User: The target is an (S)-ureidoglycine aminohydrolase cupin domain-containing protein, or possibly one domain of it.

Target sequence: MSEIQVVEAPGADEIAEAKKWPTWDCEPSKFPWSYSQTETCYVLEGHVTVTPDGSQPVEIKAGQMATFPKGMKCTWEVHTYIKKHYNFE

Starting minibinder, 83 residues: QSLAEILKDEYGFSKTKIERYSKIINKYDEVIKKNKNKTLLAILSNILSVDYKNDDEFEATFKPFQKQLDKIFEKYLKKLLLQ

Co-folded model of the target and the binder:
Amino acid sequence: MSEIQVVEAPGADEIAEAKKWPTWDCEPSKFPWSYSQTETCYVLEGHVTVTPDGSQPVEIKAGQMATFPKGMKCTWEVHTYIKKHYNFE
Amino acid sequence: QSLAEILKDEYGFSKTKIERYSKIINKYDEVIKKNKNKTLLAILSNILSVDYKNDDEFEATFKPFQKQLDKIFEKYLKKLLLQ
């Protein structure tokens, strides 16, 4: 499967665009997930580990953007309350 | 085109999976038929694509997204009423 892309310090224009997207929030939890479409998100609060099936875990936290490729199956582990803007392609 | 048809034709869902989740599929079917909302479709297809070990795992995965799905559904209903 394709890799999760993380941008640790996204530019101001990228952040401004992401803030137009809807939001999602989640309390600490762990669940399986599957991406039928590529998703890009900007994390406003929190910390998550996303582990693609058969691959190394990826840490994502507040201030970062992440892109999750279509076709990836993974496990989400939300460590602290997370809030993010998200967009599906 | 119905949500069941989209899930089968575009996402490769089996007849068994469509039948298993028919209650959820039926809930969002009219919204998808009238407005093929990309975000709603993506969230539903993501949730239903997972091979859950049991119903408890499904419910634990679905619950965090219930609020998000309801919010999208409410916005679409308001759009329909305003024409």
């Amino acid at each position: 499967m394709s890799e999760i892309q993380v941008v640790e310090a996204p530019g101001a224009d990228e952040i401004a665009e992401a803030k137009k997207w809807p939001t999602w929030d989640c309390e600490p939890s762990k669940f399986p997930w599957s991406y039928s479409q590529t998703e890009t998100c900007y994390v406003l609060e929190g910390h998550v580990t996303v582990t693609p099936d058969g691959s190394q875990p990826v840490e994502i936290k507040a201030g970062q953007m992440a892109t999750f490729p279509k076709g990836m199956k993974c496990t989400w582990e939300v460590h602290t309350y997370i809030k993010k803007h998200y967009n599906f392609e | 085109q119905s949500l069941a048809e989209i899930l089968k034709d575009e996402y490769g869902f089996s007849k068994t999976k469509i039948e298993r989740y028919s209650k959820i599929i039926n809930k969002y079917d009219e919204v998808i038929k009238k407005n093929k909302n990309k975000t709603l479709l993506a969230i539903l297809s993501n949730i239903l694509s997972v091979d859950y070990k049991n119903d408890d795992e499904f419910e634990a995965t679905f619950k965090p997204f219930q609020k998000q799905l309801d919010k999208i559904f409410e916005k679409y209903l308001k759009k329909l009423l305003l024409q």

What is the site like?

Advisor: It lies mostly on strands carrying the target's aromatic W24, F31, W33, Y35, Y86 and F88, beside a polar loop with S36 and Q37. The binder meets it mainly through helices 3 and 4. All structures and outcomes here are computed predictions, with no laboratory measurement behind them. Each mutant is compared with the template, the best design so far.

User: Binder N46, in helix 3, rests against target W33, S34 and Y35 and hydrogen-bonds to the S36 backbone. Does N46Y bring about stronger predicted binding?

Advisor: No, predicted binding weakens. The binder shifts to another pose, where the tyrosine touches target W24, W33, Y86 and F88 and hydrogen-bonds to E39 and K84. The ring probably cannot fit where asparagine sits.

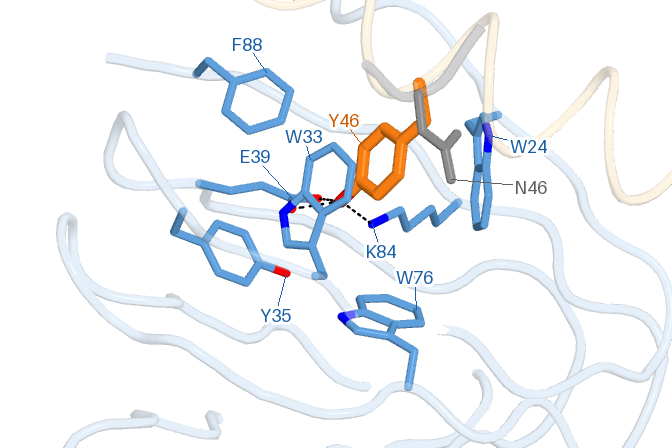
N46Y near target W33, E39 and K84, with the template laid onto the mutant's pose, the old side chain gray, the new one orange and target residues blue. The close-ups each come from a single predicted structure, whose polar contacts are dashed; some don't hold up in repeat predictions, and the text doesn't count them.

User: Binder S49, also in helix 3, hydrogen-bonds to target S36 and, through its backbone, K73. Assume it changes along with N46, in N46F/S49R. Is binding predicted to drop?

Advisor: Yes, sharply, and no reliable pose emerges. Losing two small polar partners of target S36 may be responsible, though their effects cannot be separated.

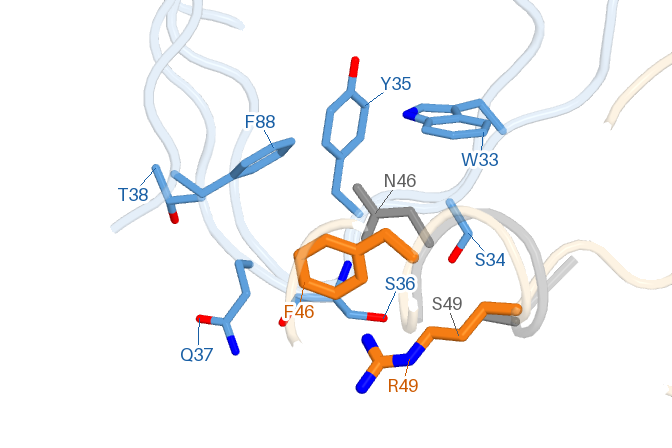
N46F/S49R laid onto the template's pose, near target W33, Y35 and S36.

User: Binder K67, in helix 4, only grazes target D25. Should K67Y be considered a gain-of-binding mutant?

Advisor: No, it is predicted to bind more weakly. The tyrosine finds no lasting contact, and binder P64 loses its backbone hydrogen bond to target W24. The lysine's charge may be useful near the aspartate.

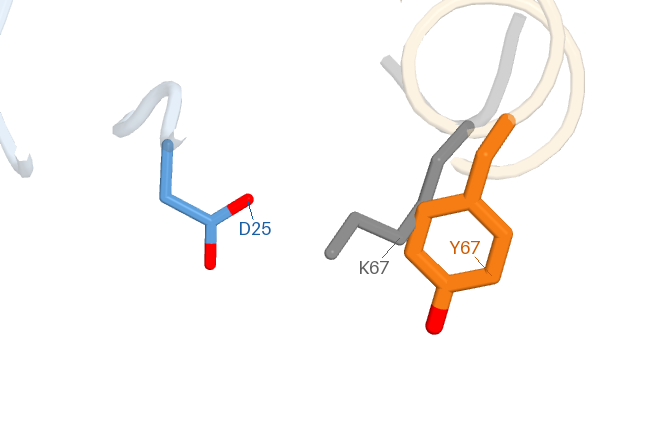
K67Y beside target D25.

User: Binder F65, in helix 4, lies against target W24, F31 and W33. Does N46D/F65I, which also alters the asparagine by target S36, show enhanced predicted affinity?

Advisor: No, predicted affinity is greatly diminished, and the binder's placement is uncertain. Burying a charge could be costly, as could losing the ring.

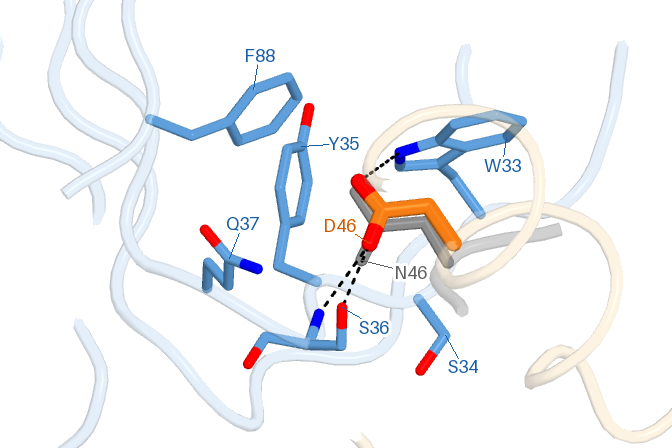
N46D among target W33, S34, Y35 and S36.

User: Binder K38, in helix 3, touches target E89 and hydrogen-bonds to the F88 backbone. Does K38S strengthen modelled binding?

Advisor: No, modelled binding roughly matches the template's. Serine keeps neither contact, which suggests that they contribute little.

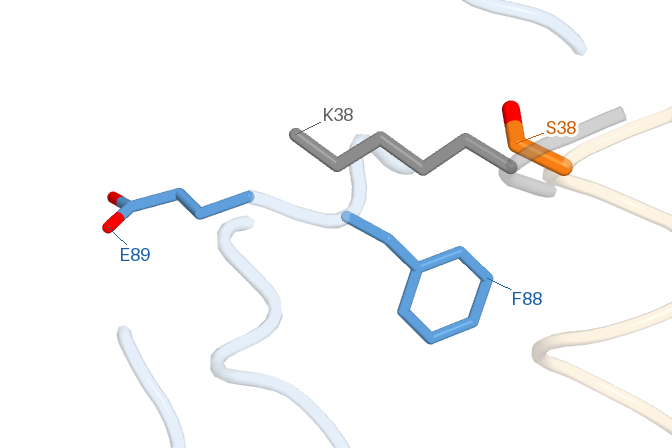
K38S beside target F88 and E89.

User: Binder V50, in the loop after helix 3, contacts target P32, W33 and S34, sharing the last two with binder N46. Suppose N46F/V50M is introduced. Is binding predicted to fall?

Advisor: Yes, steeply, with no dependable pose. Either larger side chain might crowd this strand.

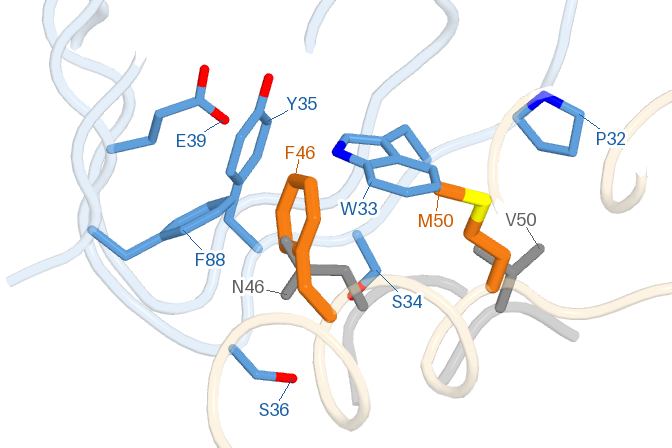
N46F/V50M laid onto the template's pose, near target P32, W33 and S34.

User: Binder S45, in helix 3, just brushes target S36, whose backbone bonds to binder N46. Should S45L/N46H count as a gain?

Advisor: No, the predicted loss is large, and the binder cannot be placed reliably. Every mutant replacing N46 has fared worse, consistent with a need for its compact amide, although only N46Y tests that position alone.

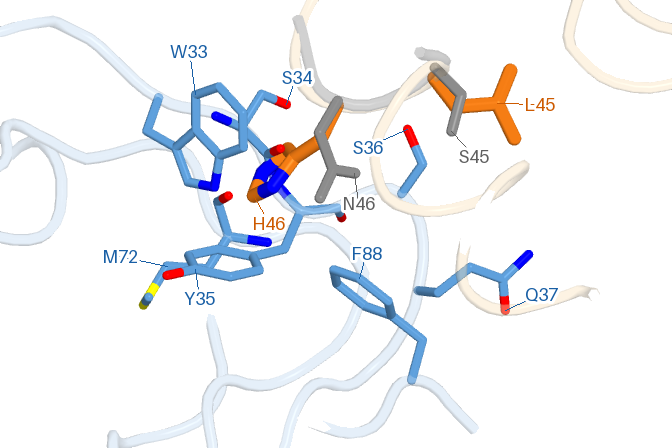
S45L/N46H laid onto the template's pose, near target W33, S36 and Q37.

User: Does S45Y, changing only that serine at the edge of target S36, show enhanced predicted affinity?

Advisor: No, predicted affinity is much diminished. There is no trustworthy pose to explain it, but room beside the target loop may be limited.

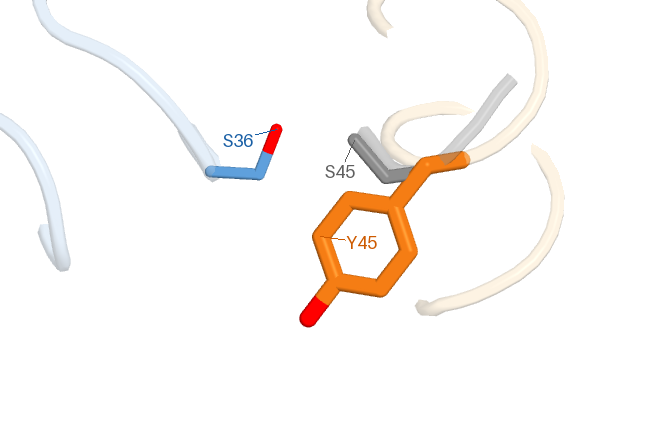
S45Y beside target S36.

User: Binder I47, in helix 3, touches target W33, and binder E57, in helix 4, touches target P32. Does I47V/E57M bring about stronger computed binding?

Advisor: No, computed binding weakens greatly, leaving the pose unresolved. Valine may cover the tryptophan less well, but the glutamate's replacement could matter as much.

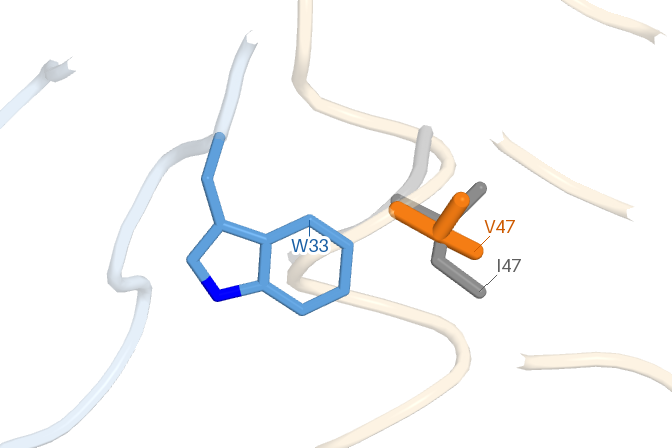
I47V beside target W33.

User: Binder D9, in helix 1, has no persistent contact with the target. Assume D9N is introduced. Is binding predicted to drop?

Advisor: No, it is predicted to stay about level, and asparagine makes no lasting contact either. The backbone bond from binder P64 to target W24 disappears here too, so that loss alone probably does not explain K67Y.

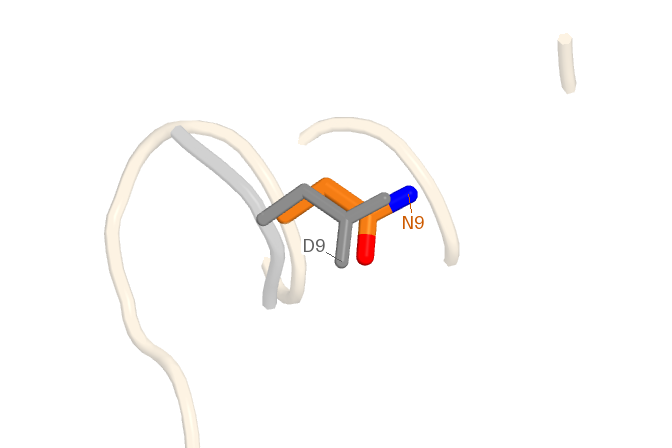
D9N, with no target residue close enough to draw.

User: Should F65H, replacing the binder ring that meets target W24, F31 and W33, be considered a gain over the starting design?

Advisor: Yes, the predicted gain is large, and this becomes the template. Histidine touches the same aromatics. Elsewhere, target Q37 exchanges its hydrogen bond with binder Y11 for bonds with N46 and the A42 backbone. Binder P64 also reaches target F31, while binder N46 leaves target Y35. A smaller, more polar ring may let the helices settle better, though its own contacts do not explain the gain.

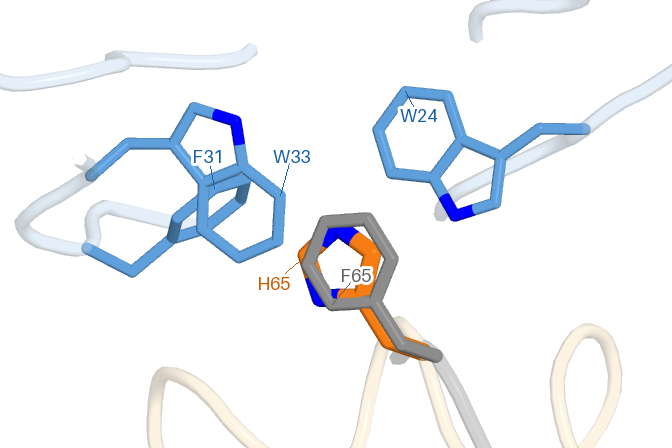
F65H among target W24, F31 and W33.

User: Binder L3, in helix 1, has no stable target contact. Binder P64, in helix 4, touches target C26 and F31 and bonds through its backbone to W24. Does L3F/P64I show enhanced predicted affinity?

Advisor: Yes, predicted affinity is enhanced, and both mutations join F65H in the template. F3 still lacks a steady contact, and I64 touches only target F31. The binder's S45 backbone gains a hydrogen bond to target S36, while binder Q68 loses its packing against target Y86. Isoleucine may suit the helix better than proline, but neither mutation can be credited alone.

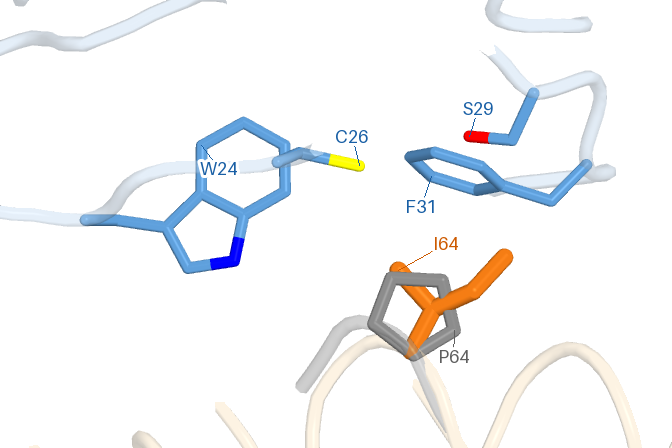
P64I near target W24, C26, S29 and F31.

User: Binder Q68, in helix 4, leans on target W24 and hydrogen-bonds to Y86. Does Q68E bring about stronger modelled binding?

Advisor: No, modelled binding is about the same, so the template stands. Glutamate keeps those contacts and adds packing against target Y86, while binder K71 bonds to the target's T23 backbone. The two similarly shaped side chains seem to do the same job.

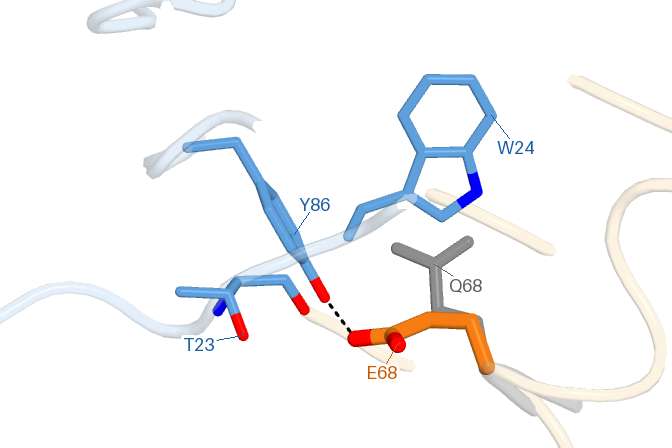
Q68E near target T23, W24 and Y86.

User: Suppose binder S45, whose backbone bonds to target S36, changes too, in S45A/Q68E. Is binding predicted to decline?

Advisor: No, it is predicted to hold roughly level, and neither mutation is kept. The Q68E contacts recur, and binder N46 adds a hydrogen bond to target S36. Alanine retains the backbone bond, so, given S45Y, small size probably matters more here than the hydroxyl.

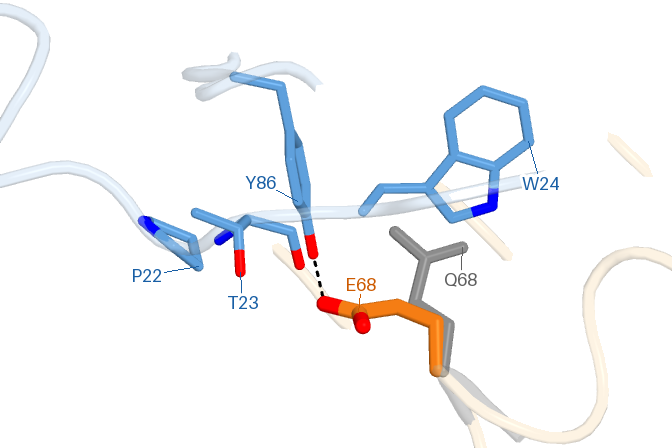
Q68E near target P22, T23, W24 and Y86.

User: In helix 4, binder T61 sits against target F31 and W33, and binder I64 against F31. Should T61G/I64M be considered a gain-of-binding mutant?

Advisor: No, a large loss is predicted. Methionine touches target C26, S29 and F31 and restores the backbone bond to W24, but glycine makes no steady contact. Glycine may leave a gap or loosen the helix, although methionine could share the blame.

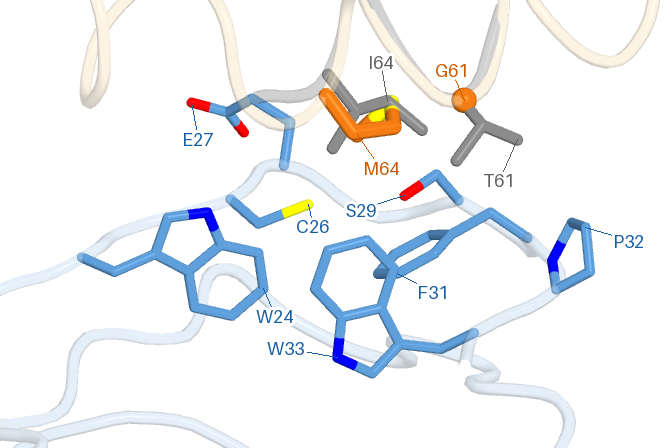
T61G/I64M near target W24, C26, F31 and W33.

User: Does T61V, changing only that threonine over target F31 and W33, show enhanced predicted affinity?

Advisor: No, predicted affinity is comparable, and the template is unchanged. Valine keeps target W33 and trades F31 for P32, suggesting that a small branched side chain suffices without a hydroxyl.

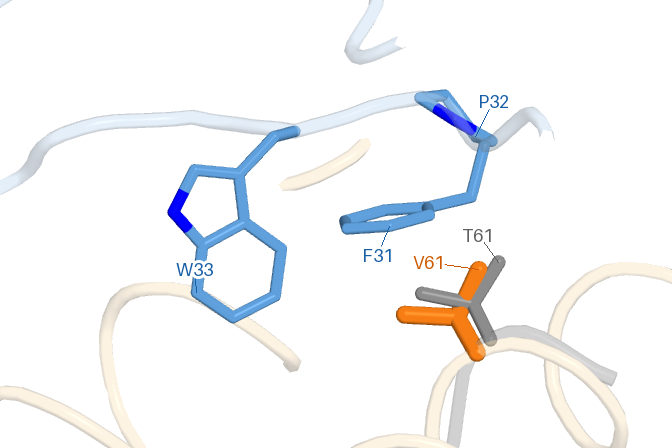
T61V near target F31, P32 and W33.

User: Which design is best overall?

Advisor: L3F/P64I/F65H is predicted to bind far better than the start, with a confidently modelled interface. In that model, binder K67 forms a salt bridge with target D25, and binder Y11 again hydrogen-bonds to target Q37.

Final sequence: QSFAEILKDEYGFSKTKIERYSKIINKYDEVIKKNKNKTLLAILSNILSVDYKNDDEFEATFKIHQKQLDKIFEKYLKKLLLQ

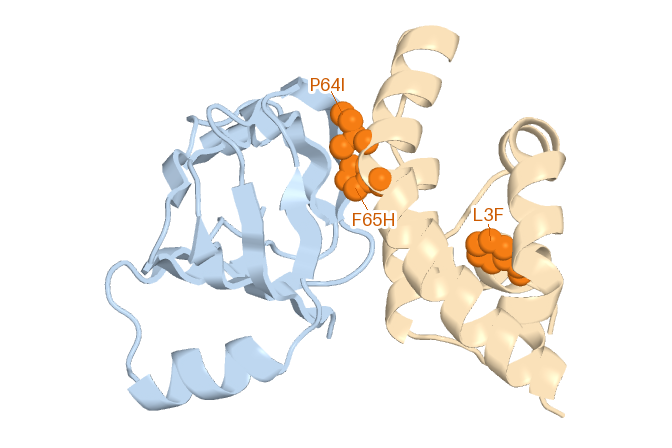
The final complex, with the target pale blue, the binder pale orange and the side chains of L3F/P64I/F65H as orange spheres.

User: What does this target want from a binder?

Advisor: The predictions favor closely fitted side chains over target W24, F31 and W33. On the binder, that means histidine at 65, the clearest single gain, and threonine or valine at 61. Isoleucine at 64 is favored together with phenylalanine at 3. Beside the target's S36 loop, the predictions favor asparagine at binder position 46 and a small residue, serine or alanine, at 45.

Binder K67 appears worth keeping near target D25, while glutamine or glutamate serves at 68, and positions 9 and 38 tolerate the mutations tried. Binder I47, S49, V50 and E57 also line the interface and are safest retained, though the evidence comes only from paired mutations.

The predictions argue against bulky rings at binder positions 45 and 46 and, less certainly, glycine at 61. Extra contacts alone do not ensure stronger predicted binding.